Side-chain preferences of a nanobody modelled against a Brachypodium protein

The target is a reverse transcriptase zinc-binding domain-containing protein from Brachypodium distachyon, or possibly one domain of it: MVVGNGSSTLFWEDRWMDGRAISKLAPALYQLISKRTCKSRNVNEALADQRWIRDIRGALGPVALWQYIQIRNLVRDVLLTDAADVLQIWI

The starting binder is a 117-residue nanobody (VHH): QVQLQESGGGLVQAGGSLRLSCKASGITFPLNSVTWYRQAPGKERELVALILRSGRAGTVDSVKGRFTISRDNVQNTVYLEMNNLKPEDTAVYYCNADVPGSRPDYWGQGTQVTVSS

Here is the predicted structure of the unmutated complex.
Amino acid sequence: MVVGNGSSTLFWEDRWMDGRAISKLAPALYQLISKRTCKSRNVNEALADQRWIRDIRGALGPVALWQYIQIRNLVRDVLLTDAADVLQIWI
Amino acid sequence: QVQLQESGGGLVQAGGSLRLSCKASGITFPLNSVTWYRQAPGKERELVALILRSGRAGTVDSVKGRFTISRDNVQNTVYLEMNNLKPEDTAVYYCNADVPGSRPDYWGQGTQVTVSS
């Protein structure tokens, strides 16, 4: 996915971070996200007031704690536009 | 601008306890997360514990069961309760805050913890 406004791109499961999904970049952290949230939280919502941080449920083990820091640093620089998201599939 | 001040360090005997504080000023909103790091002389800075805005927290394995991180939203302060301290816990302890809307993380100046045998 090439993200525009982020409204049609799933934060955790769509491949919007350099052709990779956050669920693949941070599997231990992803385990702390409810299934419902994984299937519904879009990028627009997740980045608004850093909502994705509040979606984390449960204690952070050492691996998830480190992955949290990695993802936080990765997404803090993402800038959304008013354009629609565009599907771009990299194989 | 956001400022962090650590306090509560000092000299303590092995087996003793200390409570570190990280007080944030210059803000009226919750921090996204606060992380404690430590650095012993001649070693790399290492992760110790983290607490999220929600209050969910975690520690690294080396301090699990001995250290507890918590937050007080009224005082805008994060605490690191350190129990059963060991000489290997000797380090300068730093807090680091992830502030909403800010690119660089904020760091405190550090507080020395020295655990004697």

Residues are numbered sequentially along each chain, without an antibody numbering scheme. The target site combines a hydrophobic patch (I53, I56, L60, L65, W66, Y68 and I69) with charged residues, including D49, R54, R72, R76 and D77. The binder's CDR2 and framework L47 cover much of the patch, while CDR3 meets R72, R76 and D77. Every structure described here, and every gain, loss or tie, is a computational estimate rather than a measurement. The starting design is the first lead.

The first mutant, L52→Q, alters a CDR2 leucine that rests on target I53, I56, L60 and Y68. Predicted affinity falls, and the starting design remains the current lead. No reliable pose emerges, but a polar amide is probably ill suited to this nonpolar pocket.

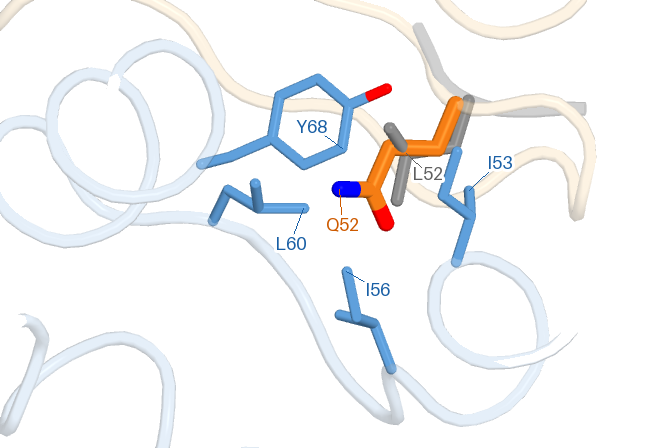
L52→Q laid onto the earlier pose near target I53, I56, L60 and Y68, with the old side chain gray, the new one orange and target residues blue. Each close-up shows one of several predicted models, with close polar atoms joined by dashes; a bond that most other predictions lack is treated as absent in the text.

R103→G removes a CDR3 side chain that forms a salt bridge with target D77; the residue's backbone also hydrogen-bonds to target R76. This mutant is modelled to bind less strongly than the current lead. Its placement is uncertain, though glycine cannot pair with D77 and may loosen the loop.

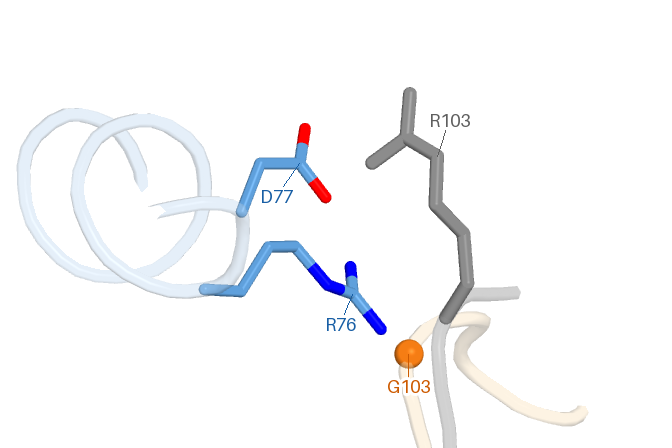
R103→G laid onto the earlier pose, beside target R76 and D77.

In CDR1, N32→K replaces an asparagine lying against target I53. In silico, it looks like a downgrade. The complex is not confidently modelled; a long, charged side chain may be difficult to accommodate here.

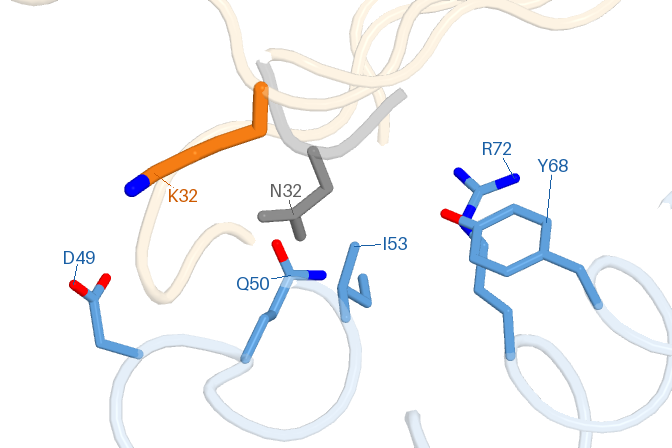
N32→K with target D49, Q50, I53, Y68 and R72.

L52→Y puts an aromatic ring in place of the leucine among target I53, I56, L60 and Y68. The result is a predicted loss of affinity. There is no dependable pose to inspect, but the ring may be too bulky for the pocket.

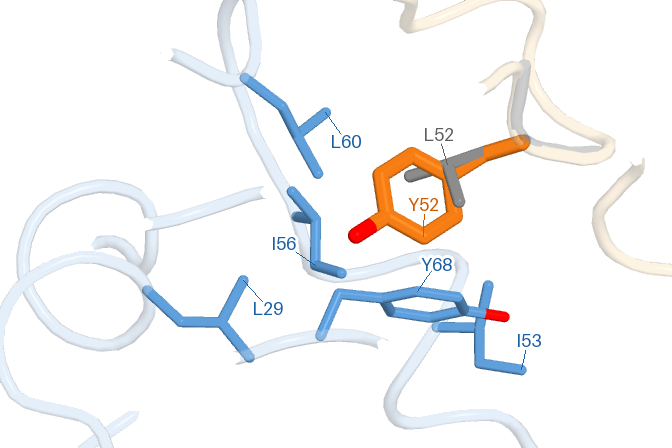
L52→Y laid onto the earlier pose, with target L29, I53, I56, L60 and Y68.

N32→L makes the binder's contact with target I53 hydrophobic. The mutant is expected to bind more weakly than the current lead, and its position is unresolved. Taken with the lysine result, this suggests that asparagine's compact, polar character matters.

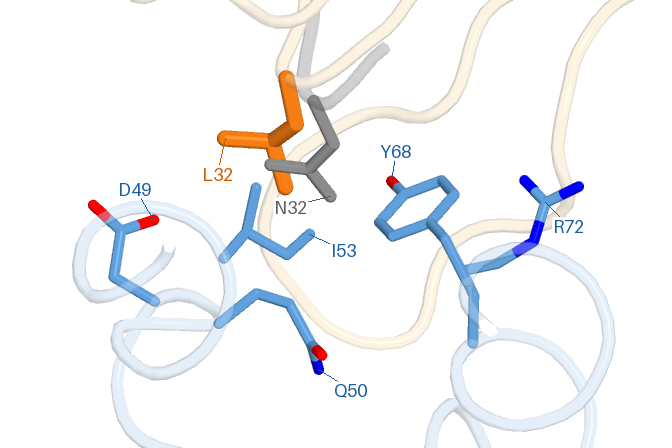
N32→L among target D49, Q50, I53, Y68 and R72.

P104→D changes a CDR3 proline that only grazes target R76. Computationally, this is a step down, with no trustworthy pose. Any attraction to R76 may be outweighed by losing proline's constraint on the loop.

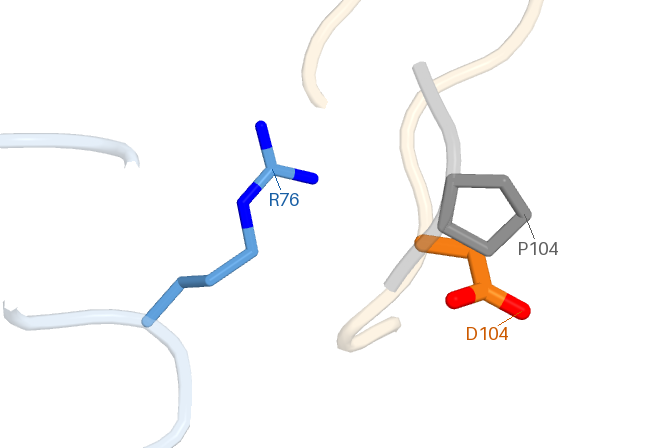
P104→D beside target R76.

L52→P exchanges the leucine contacting target I53, I56, L60 and Y68 for a small ring. Predicted affinity drops, and the mutant cannot be placed with confidence. Proline has less reach into the pocket and may also distort CDR2.

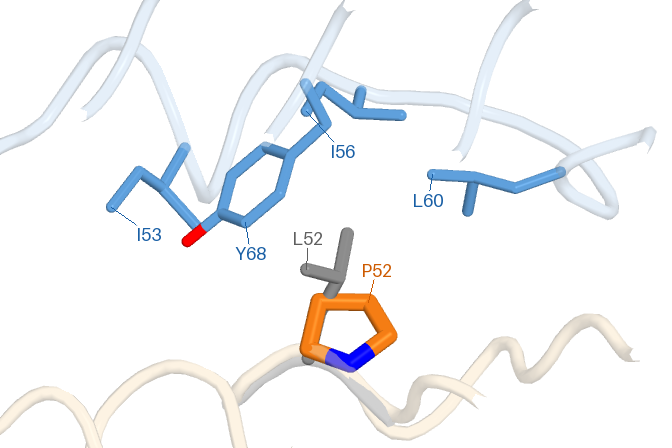
L52→P laid onto the earlier pose, near target I53, I56, L60 and Y68.

L52→M offers the same target pocket a flexible hydrophobic residue of similar size. Modelled binding is weaker than that of the current lead, again without a settled pose. The substitutions at this position together suggest that leucine's branched shape matters as well as its hydrophobicity.

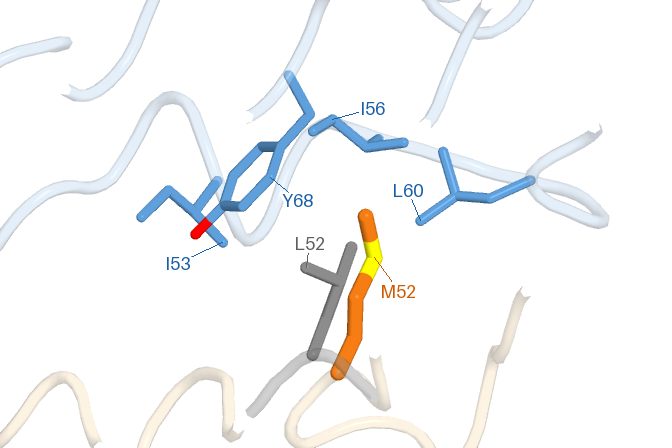
L52→M with target I53, I56, L60 and Y68.

G58→Y adds a large side chain where the binder's CDR2 brushes target L60 and L65. In silico, the mutant fares worse. Its binding mode is uncertain, but the ring could crowd the neighbouring contacts.

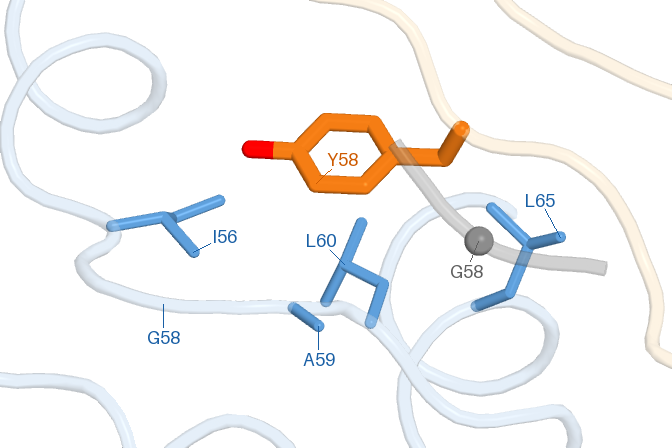
G58→Y near target I56, G58, A59, L60 and L65.

S102→D acidifies a CDR3 position in marginal contact with target R76. Affinity is predicted to decline, and no convincing pose is found. One possibility is that repulsion from target D77 offsets any attraction to the arginine.

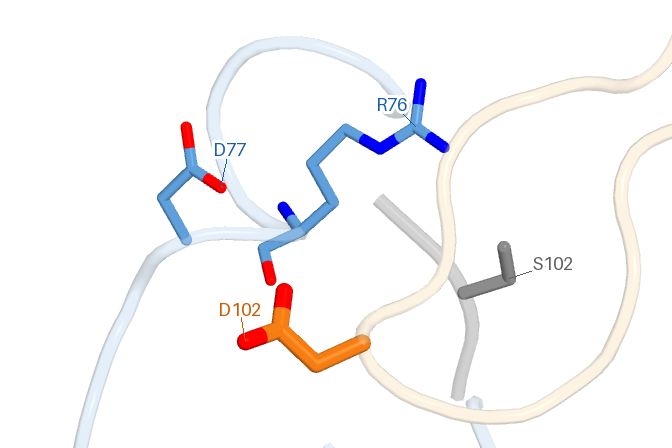
S102→D laid onto the earlier pose, beside target R76 and D77.

R103→I replaces the binder arginine that engages target R76 and D77 with a branched hydrocarbon. The computed binding is weaker than that of the current lead, which is still the starting design. The pose is doubtful, but isoleucine, like glycine, lacks the reach and polar groups that arginine presumably contributes.

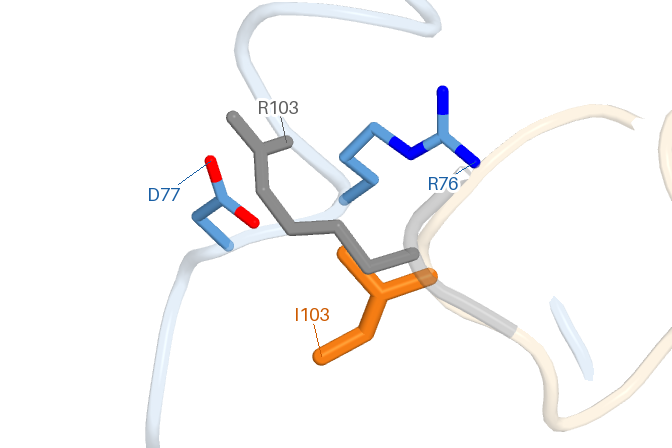
R103→I laid onto the earlier pose, with target R76 and D77.

D105→S removes a CDR3 carboxylate that forms a salt bridge with target R76. In silico, this looks like a large upgrade, and the mutant becomes the current lead. The serine hydrogen-bonds to target R72, and contacts shift across the interface. Binder N32 gains hydrogen bonds to target Q50 and the D49 backbone, and binder L50 now rests on target L60. Meanwhile, binder S33 stops packing on target Y68, binder R53 loses its salt bridge to target D49, and binder R56 loses its hydrogen bond to the target I56 backbone. The small, neutral residue probably lets the whole nanobody seat more favorably.

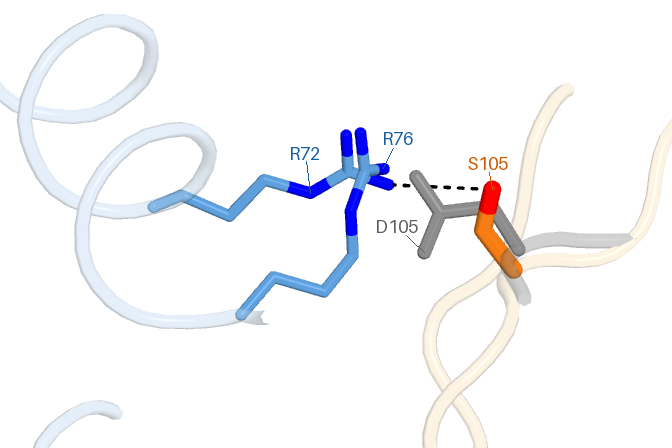
D105→S with target R72 and R76, the old binder laid onto the new pose.

On this background, F29→E changes a CDR1 phenylalanine that has no persistent contact with the target. Predicted affinity rises, and the substitution is carried forward in the current lead. The glutamate makes no lasting contact either, so the contacts do not explain the gain.

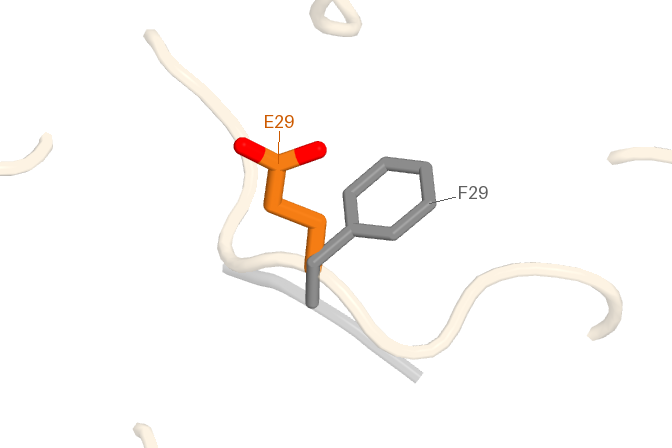
F29→E, with no target residue close enough to be drawn.

N32→L is examined again, now that the asparagine hydrogen-bonds to target Q50 and the D49 backbone. The mutant is modelled to bind far less strongly than the current lead. Leucine merely leans on Q50, and packing is lost between binder L50 and target L60, and between binder R53 and target R54. The amide's hydrogen bonds appear to help hold the binder in register.

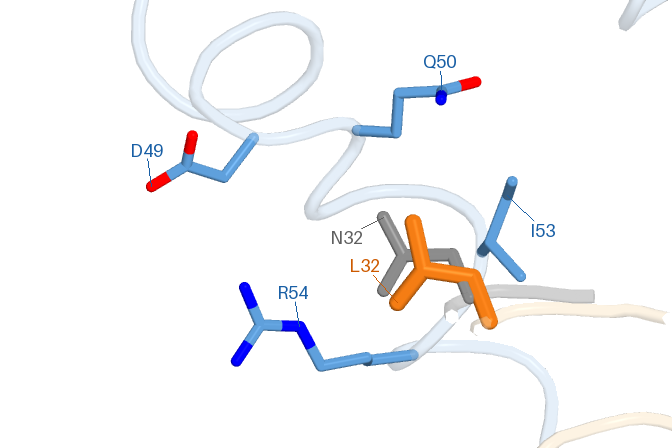
N32→L with target D49, Q50, I53 and R54.

S105→R replaces the binder serine that hydrogen-bonds to target R72. Computationally, it is a large downgrade. The arginine hydrogen-bonds to target N73 and lies against R72 and R76, while binder D98 gains packing on target I53 and R72. Crowding positive charges together probably outweighs these additions. Since aspartate also trails serine, a small, neutral group seems to suit this position better than either charge.

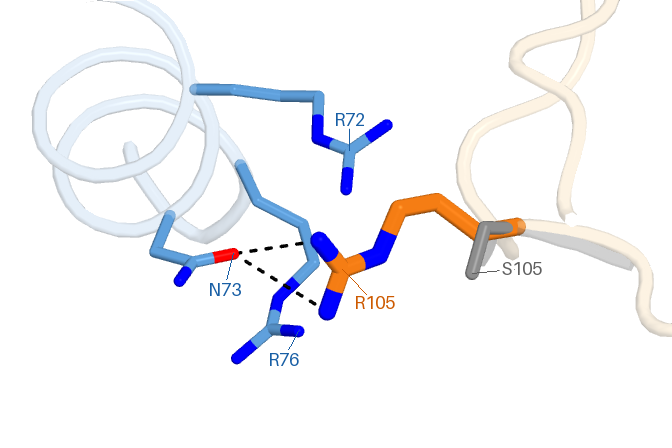
S105→R beside target R72, N73 and R76.

R56→S shortens a CDR2 arginine that lies along target R57 and G58. The outcome is a predicted gain in affinity, and this mutant becomes the current lead. The serine hydrogen-bonds to the backbone of target I56 and G58, and binder S54 gains a hydrogen bond to the I56 backbone. A short side chain likely lets the loops meet closely, while removing a positive charge near target R57.

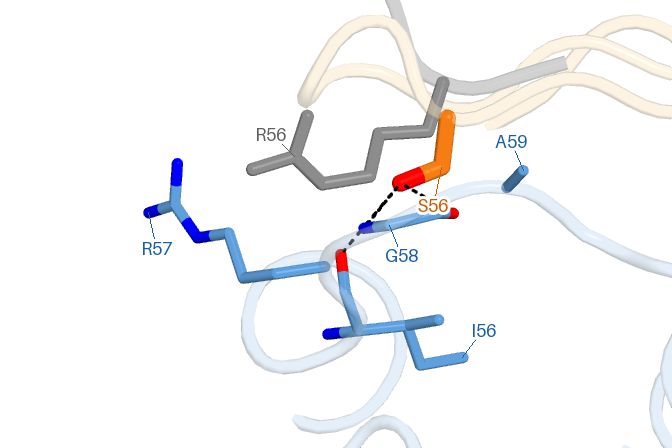
R56→S with target I56, R57, G58 and A59.

G58→N places an amide at the binder glycine that skims target L60 and L65. The mutant is expected to bind about as strongly as the current lead, and is not kept. The asparagine hydrogen-bonds to the L60 backbone, binder E29 forms a salt bridge with target R54, and binder N32 and D98 gain packing on target R54 and I53, respectively. However, binder L52 and A57 lose their contacts with L60, and binder S56 loses its bond to target I56. These changes appear to cancel.

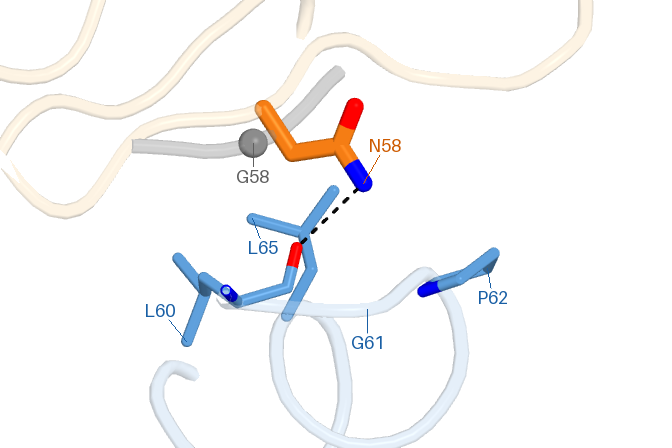
G58→N near target L60, G61, P62 and L65.

R53→Y alters a CDR2 arginine that sits against target R54 despite their like charges. In silico, the change makes little difference, and the current lead stands. Tyrosine keeps the packing, binder N32 gains a hydrogen bond to R54, and binder L50 reaches target I69. Contact with R54 may matter more here than charge.

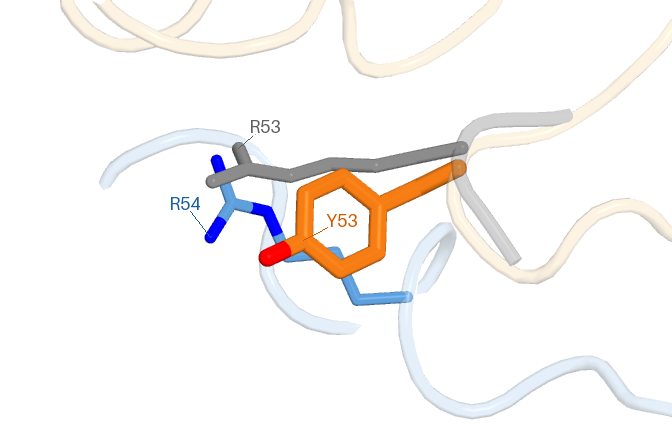
R53→Y beside target R54.

N32→R lengthens the binder residue that hydrogen-bonds to target D49 and Q50 and touches I53. Predicted affinity falls sharply. Arginine keeps the bond to the D49 backbone, adds a salt bridge to D49 and packs on Q50, but no longer hydrogen-bonds to Q50. The backbones of binder V99 and S102 also lose their bonds to Q50, and binder R53 loses its packing on target R54. As with lysine and leucine, the replacement probably disturbs a polar region that asparagine fits closely.

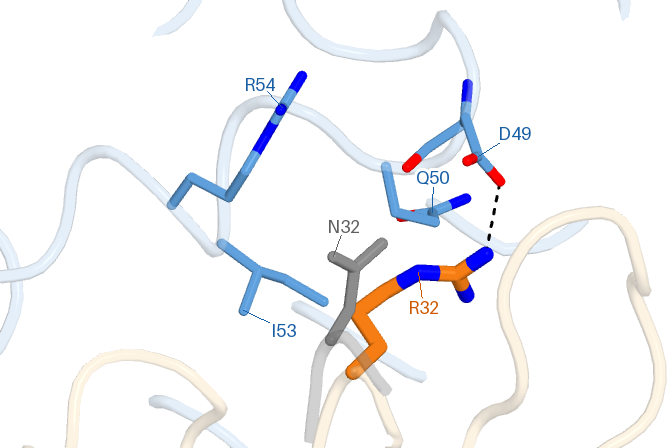
N32→R with target D49, Q50, I53 and R54.

The best design combines D105→S, F29→E and R56→S. It has a confidently modelled interface and is predicted to bind far better than the start.

Its sequence is: QVQLQESGGGLVQAGGSLRLSCKASGITEPLNSVTWYRQAPGKERELVALILRSGSAGTVDSVKGRFTISRDNVQNTVYLEMNNLKPEDTAVYYCNADVPGSRPSYWGQGTQVTVSS

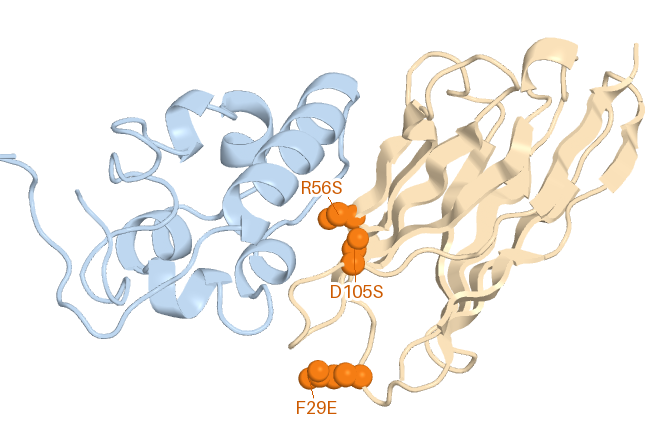
The final complex, with the target pale blue, the binder pale orange and the side chains that differ from the start as orange spheres.

For this target, the predictions favor a hydrophobic centre bordered by compact hydrogen-bonding residues. Binder L47, L50 and L52 cover target I56, L60, L65, W66, Y68 and I69, with leucine preferred to every alternative tried at 52. In CDR2, serine at 56 joins S54 and the A57 backbone in bonding to the target backbone between I56 and L60. Binder N32 and the CDR3 backbone hold target D49 and Q50, while binder N96, D98 and S105 engage target R72. Arginine is favored at binder position 103, where it now bonds to the target V78 backbone, and glutamate at 29 helps for reasons that remain unclear.

Binder position 53 tolerates tyrosine, and 58 tolerates asparagine. The predictions weigh against long or hydrophobic residues at 32, tyrosine at 58, either charge at 105 and, in the starting design, aspartate at 102 or 104. At this site, a close fit with well-placed neutral hydrogen bonds appears more valuable than an additional salt bridge.